The target is the bacterial chemotaxis protein CheW: MGMKDIIMFEIDEERYGFPIDFVREVVEVPKIMPVPETPDFLLGIINLRGEILAVIDTKMRLGLSKTQVDDMSKLIIVESDEHKAGFLVRKLPSVIHIDEEKIVDENFSLSPKVDAKYIAGVVEEEFLVILRPEKLLSVNVD

The starting binder is a nanobody: DVQLQASGGGSVQAGGSLRLSCVASQNIIEVASAGWYRQVPGSQRERVALIWRRLTKYAGSVEGRFTISRDNAKNSIYLQMNNLKPEDSAVYYCRASGSGDYWGQGTQVTVSS

Computed backbone of the complex, before any changes:
């Protein structure tokens, strides 16, 4: 029983996070090159130090409205297995240290707008919804 | 680091009111998740009220009687406790979470019938 580190960001004054084990870095948003005939949540691709990565509109990926890219935007680079992509968020995310005992993985009431399949757990004391990055990286929603 | 100073406890008759205050030593209250907890000796610490931005949550036993609030200019959170009952007697602790997890030292509330 220990502590879990979560990279935390906000969408519409609601708090979300990814387990830090999946996070490689947080970067400024490079020029995004649009790619035709892709899902709406895929904003395009970027070249990050020679590596080509998809850029995912995190808000749209969760089934919410589209995000506008601006000077406050950041990318959270997320990797699970062989999949790696940038998740667009607004404003610099932060790290929070959570006692694993505080994470409830059933009866998610904090964010009724987000499909439960994307939710790994919630921390009520932090108003925090912990997401499943591996589910968000997949185009095949199980 | 960040230090939280709780105050405002005391003794009051049932039906009375008290207002707890918690002042942080650094300017964190505007962005922090914060709350009040209480503990009776021999029991686990119980969540009473939580606040983050405009969102609040309350334990069922205090909803409608207690109100959590914050004052960003004073870097403080408050707990207004109305219609107090003997079972509200406890040590009340404030908490703020941000870059770390910070707790106040506690303030005793005693409600007599």
């Amino acid at each position: 029983m220990g502590m879990k580190d979560i990279i935390m960001f906000e969408i519409d004054e609601e708090r979300y996070g990814f387990p830090i084990d999946f996070v490689r870095e947080v970067v400024e948003v490079p020029k995004i090159m649009p790619v035709p005939e892709t899902p709406d949540f895929l904003l395009g691709i970027i070249n990050l130090r020679g590596e080509i990565l998809a850029v995912i509109d995190t808000k749209m990926r969760l089934g919410l409205s589209k995000t506008q890219v601006d000077d406050m935007s950041k990318l959270i680079i997320v990797e699970s297995d062989e999949h790696k992509a940038g998740f667009l968020v607004r404003k610099l995310p932060s790290v929070i240290h959570i006692d694993e005992e505080k994470i409830v993985d059933e009866n998610f009431s904090l964010s009724p707008k987000v499909d439960a399949k994307y939710i790994a757990g919630v921390v009520e004391e932090e108003f925090l919804v912990i997401l499943r990055p591996e589910k968000l990286l997949s185009v095949n929603v199980d | 680091d960040v230090q939280l100073q709780a105050s405002g406890g005391g003794s009051v008759q049932a039906g009375g009111s008290l207002r707890l205050s918690c002042v942080a030593s650094q300017n964190i209250i505007e962005v922090a998740s914060a709350g009040w907890y209480r503990q009776v000796p021999g029991s686990q610490r119980e969540r009473v009220a939580l606040i983050w931005r405009r969102l609040t949550k309350y334990a069922g036993s205090v909803e409608g009687r207690f109100t959590i609030s914050r004052d960003n200019a004073k870097n403080s959170i408050y707990l207004q406790m109305n219609n107090l009952k003997p079972e509200d007697s406890a040590v009340y602790y404030c908490r703020a979470s941000g870059s770390g997890d910070y707790w106040g030292q506690g303030t005793q509330v005693t409600v007599s019938s």

The site is strongly acidic. On the target, E10, E13 and E14 lie beside the basic R15, while E124, E125 and E126 lead into the aromatic F127. The nanobody meets the first group and F127 mainly through CDR2, and the second group through CDR1, CDR3 and framework R47. Numbering runs sequentially along each chain and follows no antibody scheme.

Every structure and binding effect here is a computed estimate that only experiment could confirm. Each step alters the incumbent, the best design so far, and substitutions always refer to the binder.

Judged against the starting design, the I51→E variant is predicted to hold the target far more loosely. I51, in CDR2, only grazes the target's F127, and the variant has no reliable docked position. So slight a contact hardly explains the loss. One possibility is that the isoleucine supports the loop from within, where a charge would be unwelcome.

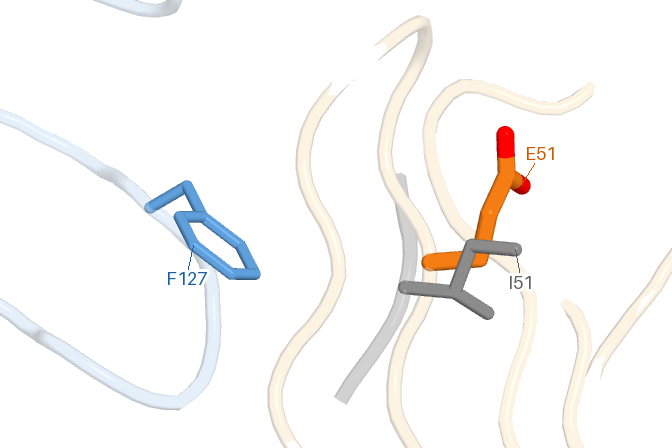
I51→E near the target's F127, with the old side chain gray, the new one orange and target residues blue. The close-ups each come from a single predicted structure, whose polar contacts are dashed; a bond that most other predictions lack is treated as absent in the text.

Next, R53→N and L55→I are examined together, and predicted binding is greatly diminished. In CDR2, R53 forms a salt bridge with the target's E10, and L55 rests against its F127. The variant cannot be placed with confidence. Isoleucine stays hydrophobic while asparagine gives up both charge and reach, so position 53 is the likelier cause, though the pair cannot settle that.

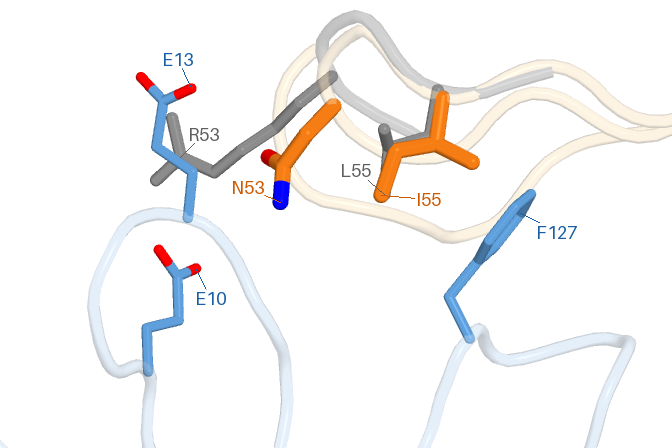
R53→N and L55→I laid onto the earlier pose, with the target's E10, E13 and F127.

With R53→S and R54→Q installed, the nanobody is expected to be a far inferior binder. These neighboring arginines pair with the target's E10 and E13, respectively, and no dependable complex emerges without them. Serine and glutamine can donate hydrogen bonds, but neither offsets the negative charge of this patch.

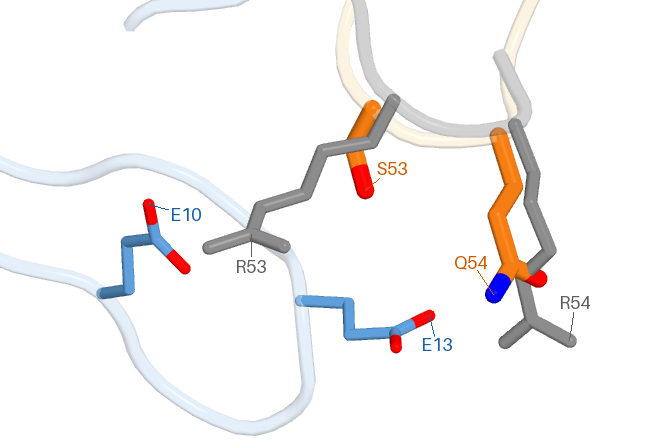
R53→S and R54→Q laid onto the earlier pose, beside the target's E10 and E13.

In the modelling, S33→H with S97→N appears to compromise binding severely. S33 in CDR1 hydrogen-bonds to the target's R15 and E126, and S97 in CDR3 also bonds to E126. Both replacements are polar but larger, and the variant's placement is uncertain. Crowding around the target's E126 is a reasonable inference, without our knowing which substitution matters more.

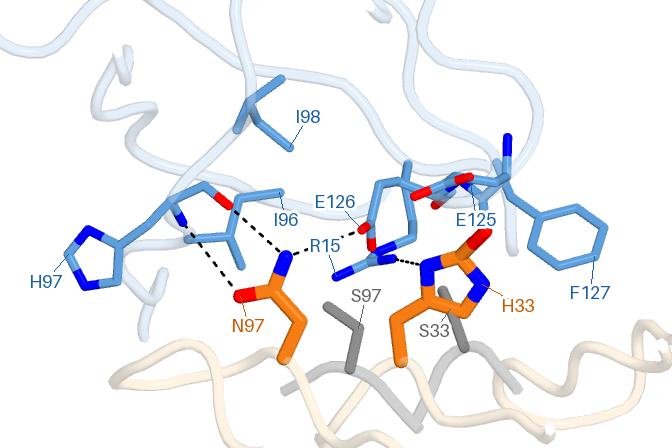
S33→H and S97→N among target residues including R15, E126 and F127.

Compared with the incumbent, the R95→I variant has a looser predicted hold. R95, in CDR3, makes a salt bridge with the target's E126. Isoleucine offers that carboxylate neither a charge nor a hydrogen bond, and no convincing complex is found. Since the substitution comes alone, it suggests that the arginine is useful here.

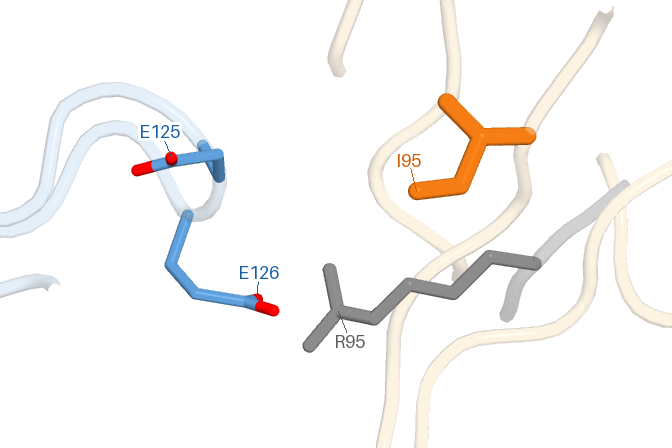
R95→I facing the target's E125 and E126.

Here K57→F is examined, and computed binding falls sharply. K57 in CDR2 lies against the target's F127, so an aromatic replacement might seem natural, yet the variant finds no trustworthy pose. Lysine offers a flexible hydrocarbon stem and a positive tip near an acidic surface, and a rigid, neutral ring may substitute for neither.

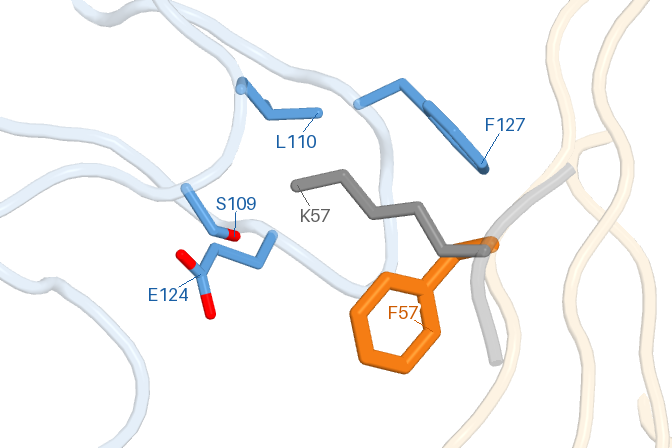
K57→F with the target's S109, L110, E124 and F127.

With L55→N and D101→E installed, the design is predicted to be a superior binder. N55 keeps the leucine's contact with the target's F127 and adds a hydrogen bond to the backbone of its E13. In CDR3, D101 has no steady partner, whereas the longer E101 reaches the target's K102 in a salt bridge. Either gain could contribute, and both substitutions pass into the new incumbent.

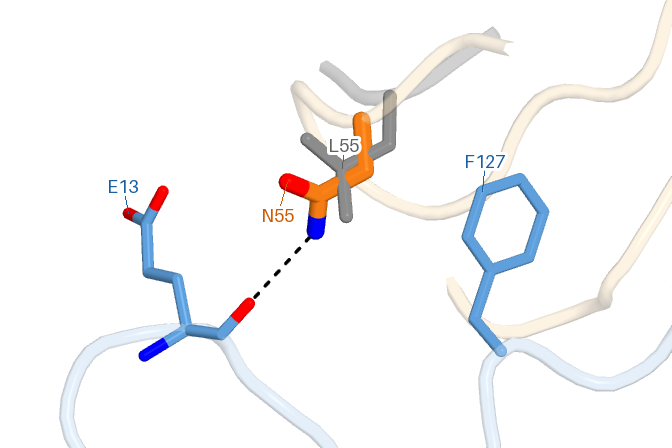
L55→N beside the target's E13 and F127.

By the calculations, R53→D with T56→N appears to weaken binding greatly. The aspartate puts a negative charge where R53 pairs with the target's E10, while T56, also in CDR2, only brushes the target's F127. No firm pose results. Repulsion at position 53 is the natural reading, although T56→N may share in the loss.

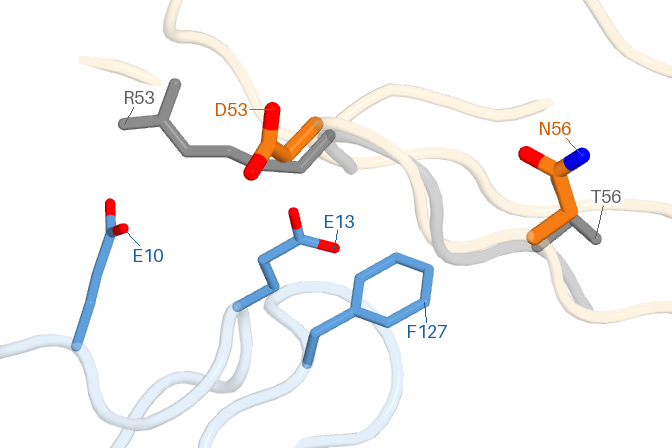
R53→D and T56→N near the target's E10, E13 and F127.

Against the incumbent, the variant carrying S33→W and W52→V is predicted to grip far more loosely. W52 sits at the center of CDR2's contact, spreading across the target's E10, E13, E14, R15 and F127. Valine cannot cover that surface, and tryptophan at position 33 puts great bulk where a serine fits against the target's E126. Either could explain why the variant has no dependable placement.

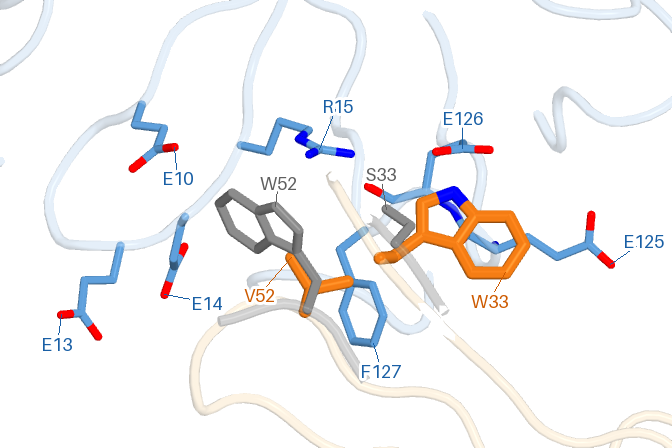
S33→W and W52→V laid onto the earlier pose, with target residues including E10, R15, E126 and F127.

The next substitution is S97→P, and predicted binding is greatly diminished by it. Proline removes the hydroxyl that bonds to the target's E126, lacks a backbone NH and restricts the shape of CDR3. The complex can no longer be modelled with confidence, which may reflect lost hydrogen bonding, a distorted loop or both.

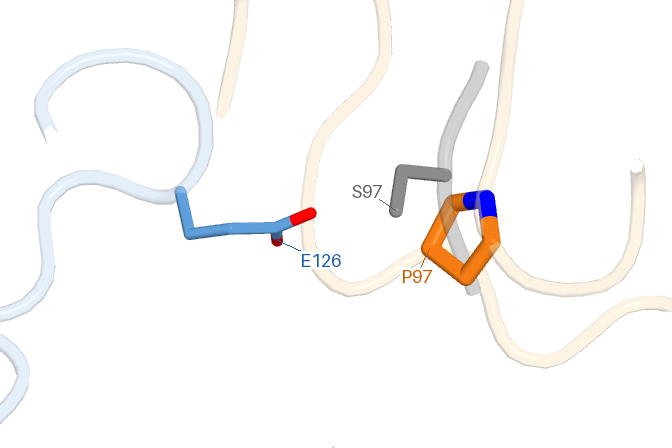
S97→P next to the target's E126.

With S33→T and N55→L installed, the design is expected to be an inferior binder. T33 retains the hydrogen bond to the target's R15 and touches its F127, but loses the serine's contacts with E126. The restored L55 still meets the target's F127 but cannot bond to the E13 backbone. Both positions give something up, so the cost cannot be assigned to one.

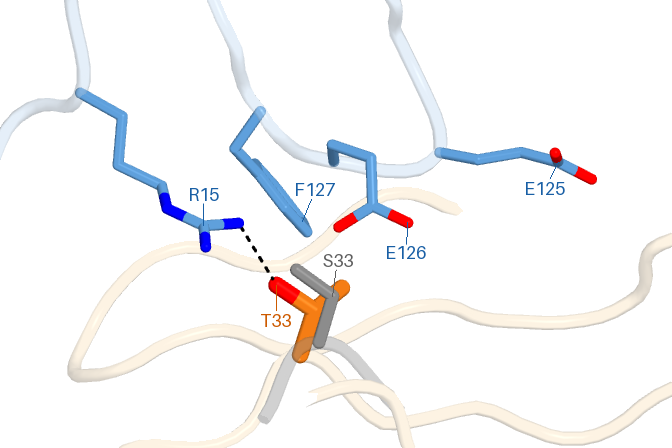
S33→T among the target's R15, E125, E126 and F127.

In the prediction, S33→A with W52→Y appears to boost binding. A33 gives up the serine's hydrogen bonds but stays nestled against the target's E126. Y52 keeps an aromatic ring against the target's E13, E14, R15 and F127, and now hydrogen-bonds to E10. The pair is carried forward with shared credit. Set beside the histidine, tryptophan and threonine variants, it suggests that small size matters more than a hydroxyl at position 33.

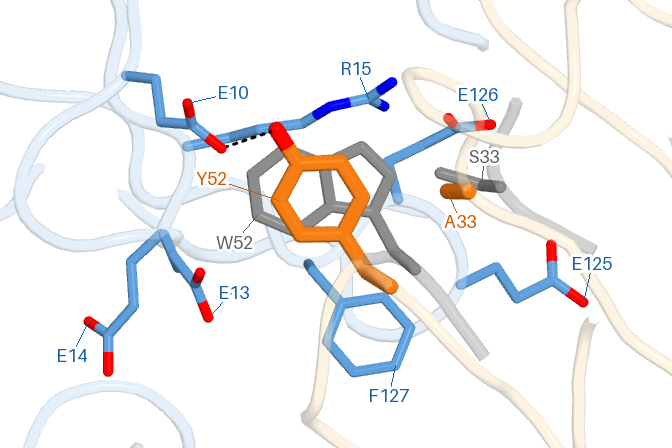
S33→A and W52→Y with target residues including E10, R15, E126 and F127.

Judged against this incumbent, the G98→D variant has a firmer predicted hold, and it takes over. G98 in CDR3 only skims the target's R15 and I96, and aspartate adds no more than a faint contact with its M8. These contacts do not explain the gain. Attraction to the nearby positive R15 of the target, or a steadier loop, are possibilities.

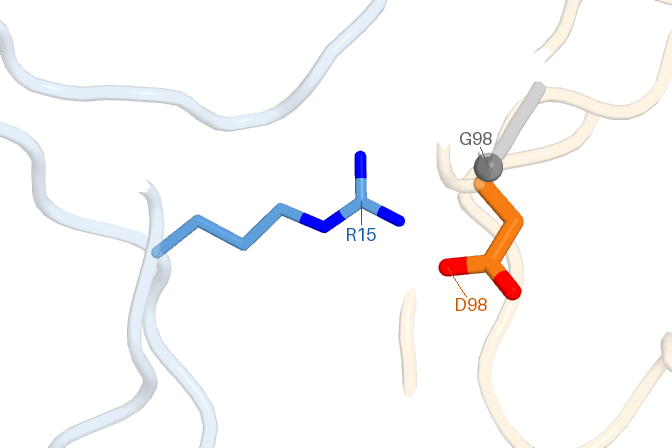
G98→D near the target's R15.

Here R53→G and D98→G are examined, and computed binding is greatly reduced. The binder loses R53's salt bridge to the target's E10 and its contact with E13, along with D98's marginal contacts, and no secure pose remains. Position 98 merely returns to the glycine of the previous incumbent, which docks well. That points to R53→G as the main cause, consistent with every other variant lacking this arginine.

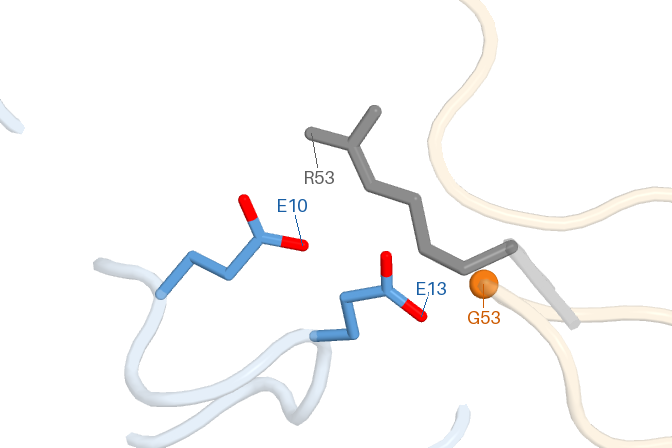
R53→G laid onto the earlier pose, beside the target's E10 and E13.

With Y52→R and S99→P installed, the design is predicted to be a roughly equivalent binder. R52 forms a salt bridge with the target's E10 and bonds to its E13 backbone, but brings positive charge close to its R15. In CDR3, P99 settles against the target's I96, which the serine hardly reaches.

Elsewhere, the binder's R53 and D98 gain salt bridges with the target's E13 and R15, respectively, while its N55 and V31 lose hydrogen bonds to those same residues. Gains and losses seem to cancel, and the incumbent stays.

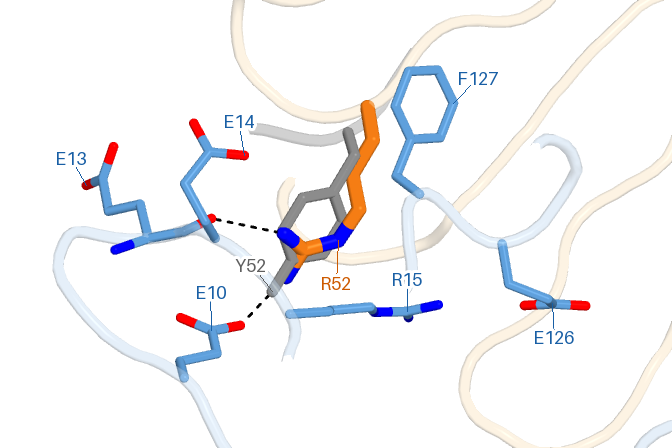
Y52→R among target residues including E10, E13, R15 and F127.

According to the modelling, R54→D with N55→L appears to compromise binding. D54 turns a salt bridge with the target's E13 into a meeting of like charges, and L55 keeps contact with its F127 but drops the bond to the E13 backbone. The binder's Y52 also slips off the target's E13 and E14. Together the changes probably loosen CDR2 along this acidic loop.

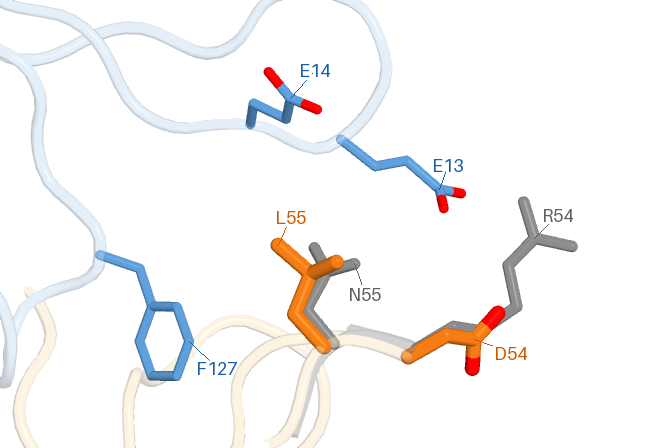
R54→D and N55→L with the target's E13, E14 and F127.

Relative to the incumbent, the S97→G variant's predicted hold is looser. S97 bonds to the target's E126 and, through its backbone, to R15, whereas glycine keeps only a faint touch on E126. The binder's Y52 shifts from the target's E13 and E14 toward E10 and R15, and D98 gains a salt bridge with that R15, evidently without compensating. As asparagine and proline variants also fare poorly, serine's compact hydrogen-bonding side chain seems well matched here.

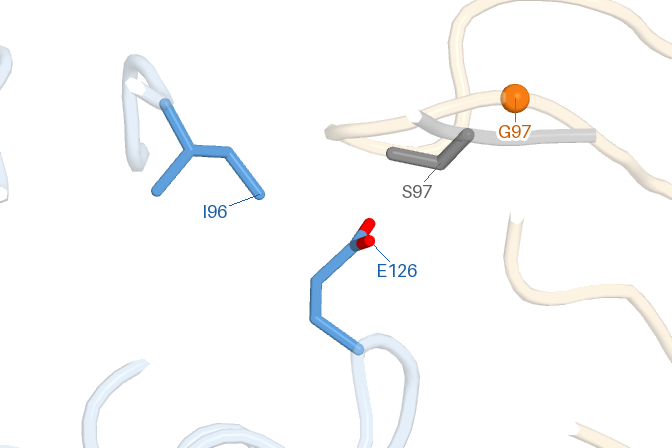
S97→G near the target's I96 and E126.

Now L50→K and N55→M are examined, and predicted binding is greatly diminished. L50 in CDR2 lies against the target's E124, E125 and F127. Lysine leaves E125 and gains a salt bridge and a backbone hydrogen bond with E124, but the binder's R47 loses its own bridge to that glutamate.

M55 touches the target's F127 without bonding to the E13 backbone, while the binder's Y52 and K57 lose contact with the target's E13 and F127, respectively. The new salt bridge may simply displace an existing one, though the pair leaves each substitution's share unclear.

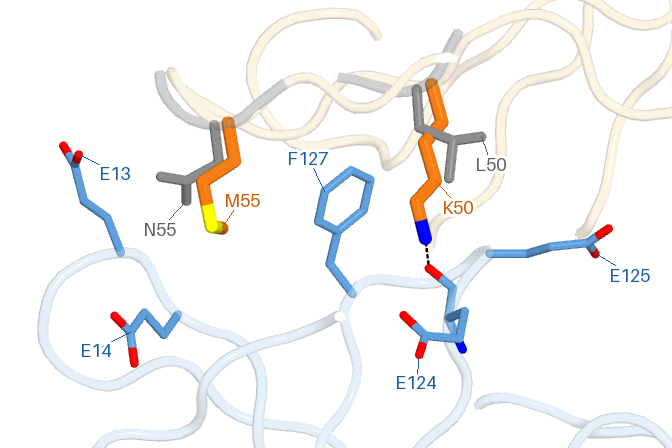
L50→K and N55→M with the target's E13, E14, E124, E125 and F127.

The best design overall carries S33→A, W52→Y, L55→N, G98→D and D101→E, and is predicted to bind far better than the start, with a confidently modelled interface: DVQLQASGGGSVQAGGSLRLSCVASQNIIEVAAAGWYRQVPGSQRERVALIYRRNTKYAGSVEGRFTISRDNAKNSIYLQMNNLKPEDSAVYYCRASDSGEYWGQGTQVTVSS

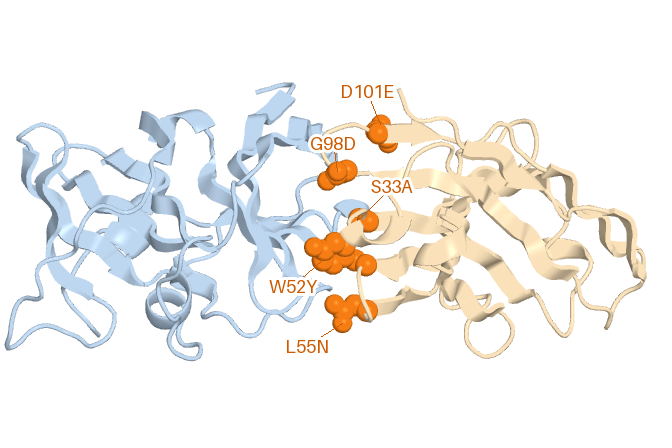
The final complex, with the target pale blue, the binder pale orange and side chains that differ from the start as orange spheres.

For this target, the predictions favor positive charges placed to meet particular glutamates. The binder's R53 pairs with the target's E10 and has the strongest support, while R54 meets E13, R95 meets E125 and E126, and framework R47 meets E124. Around the target's F127, they favor the binder's L50, K57 and a broad side chain at 52, preferably tyrosine, although arginine is tolerated alongside P99. Asparagine at binder position 55 combines contact with that ring and a hydrogen bond to the target's E13 backbone.

Near the target's R15 and E126, the favored binder residues are small: alanine at 33 and serine at 97. Aspartate at 98 helps for reasons the contacts leave open. The binder's E101 is less certain, since it arrives with N55 and, in the final model, lies near the like-charged E125 of the target with no bridge to K102.

The predictions argue against removing or reversing the binder's positive charges at 53, 54, 57 and 95, adding bulk at 33, replacing S97, or making I51 acidic. Even on so acidic a surface, an extra positive charge is not automatically favored, particularly where its partner is already engaged.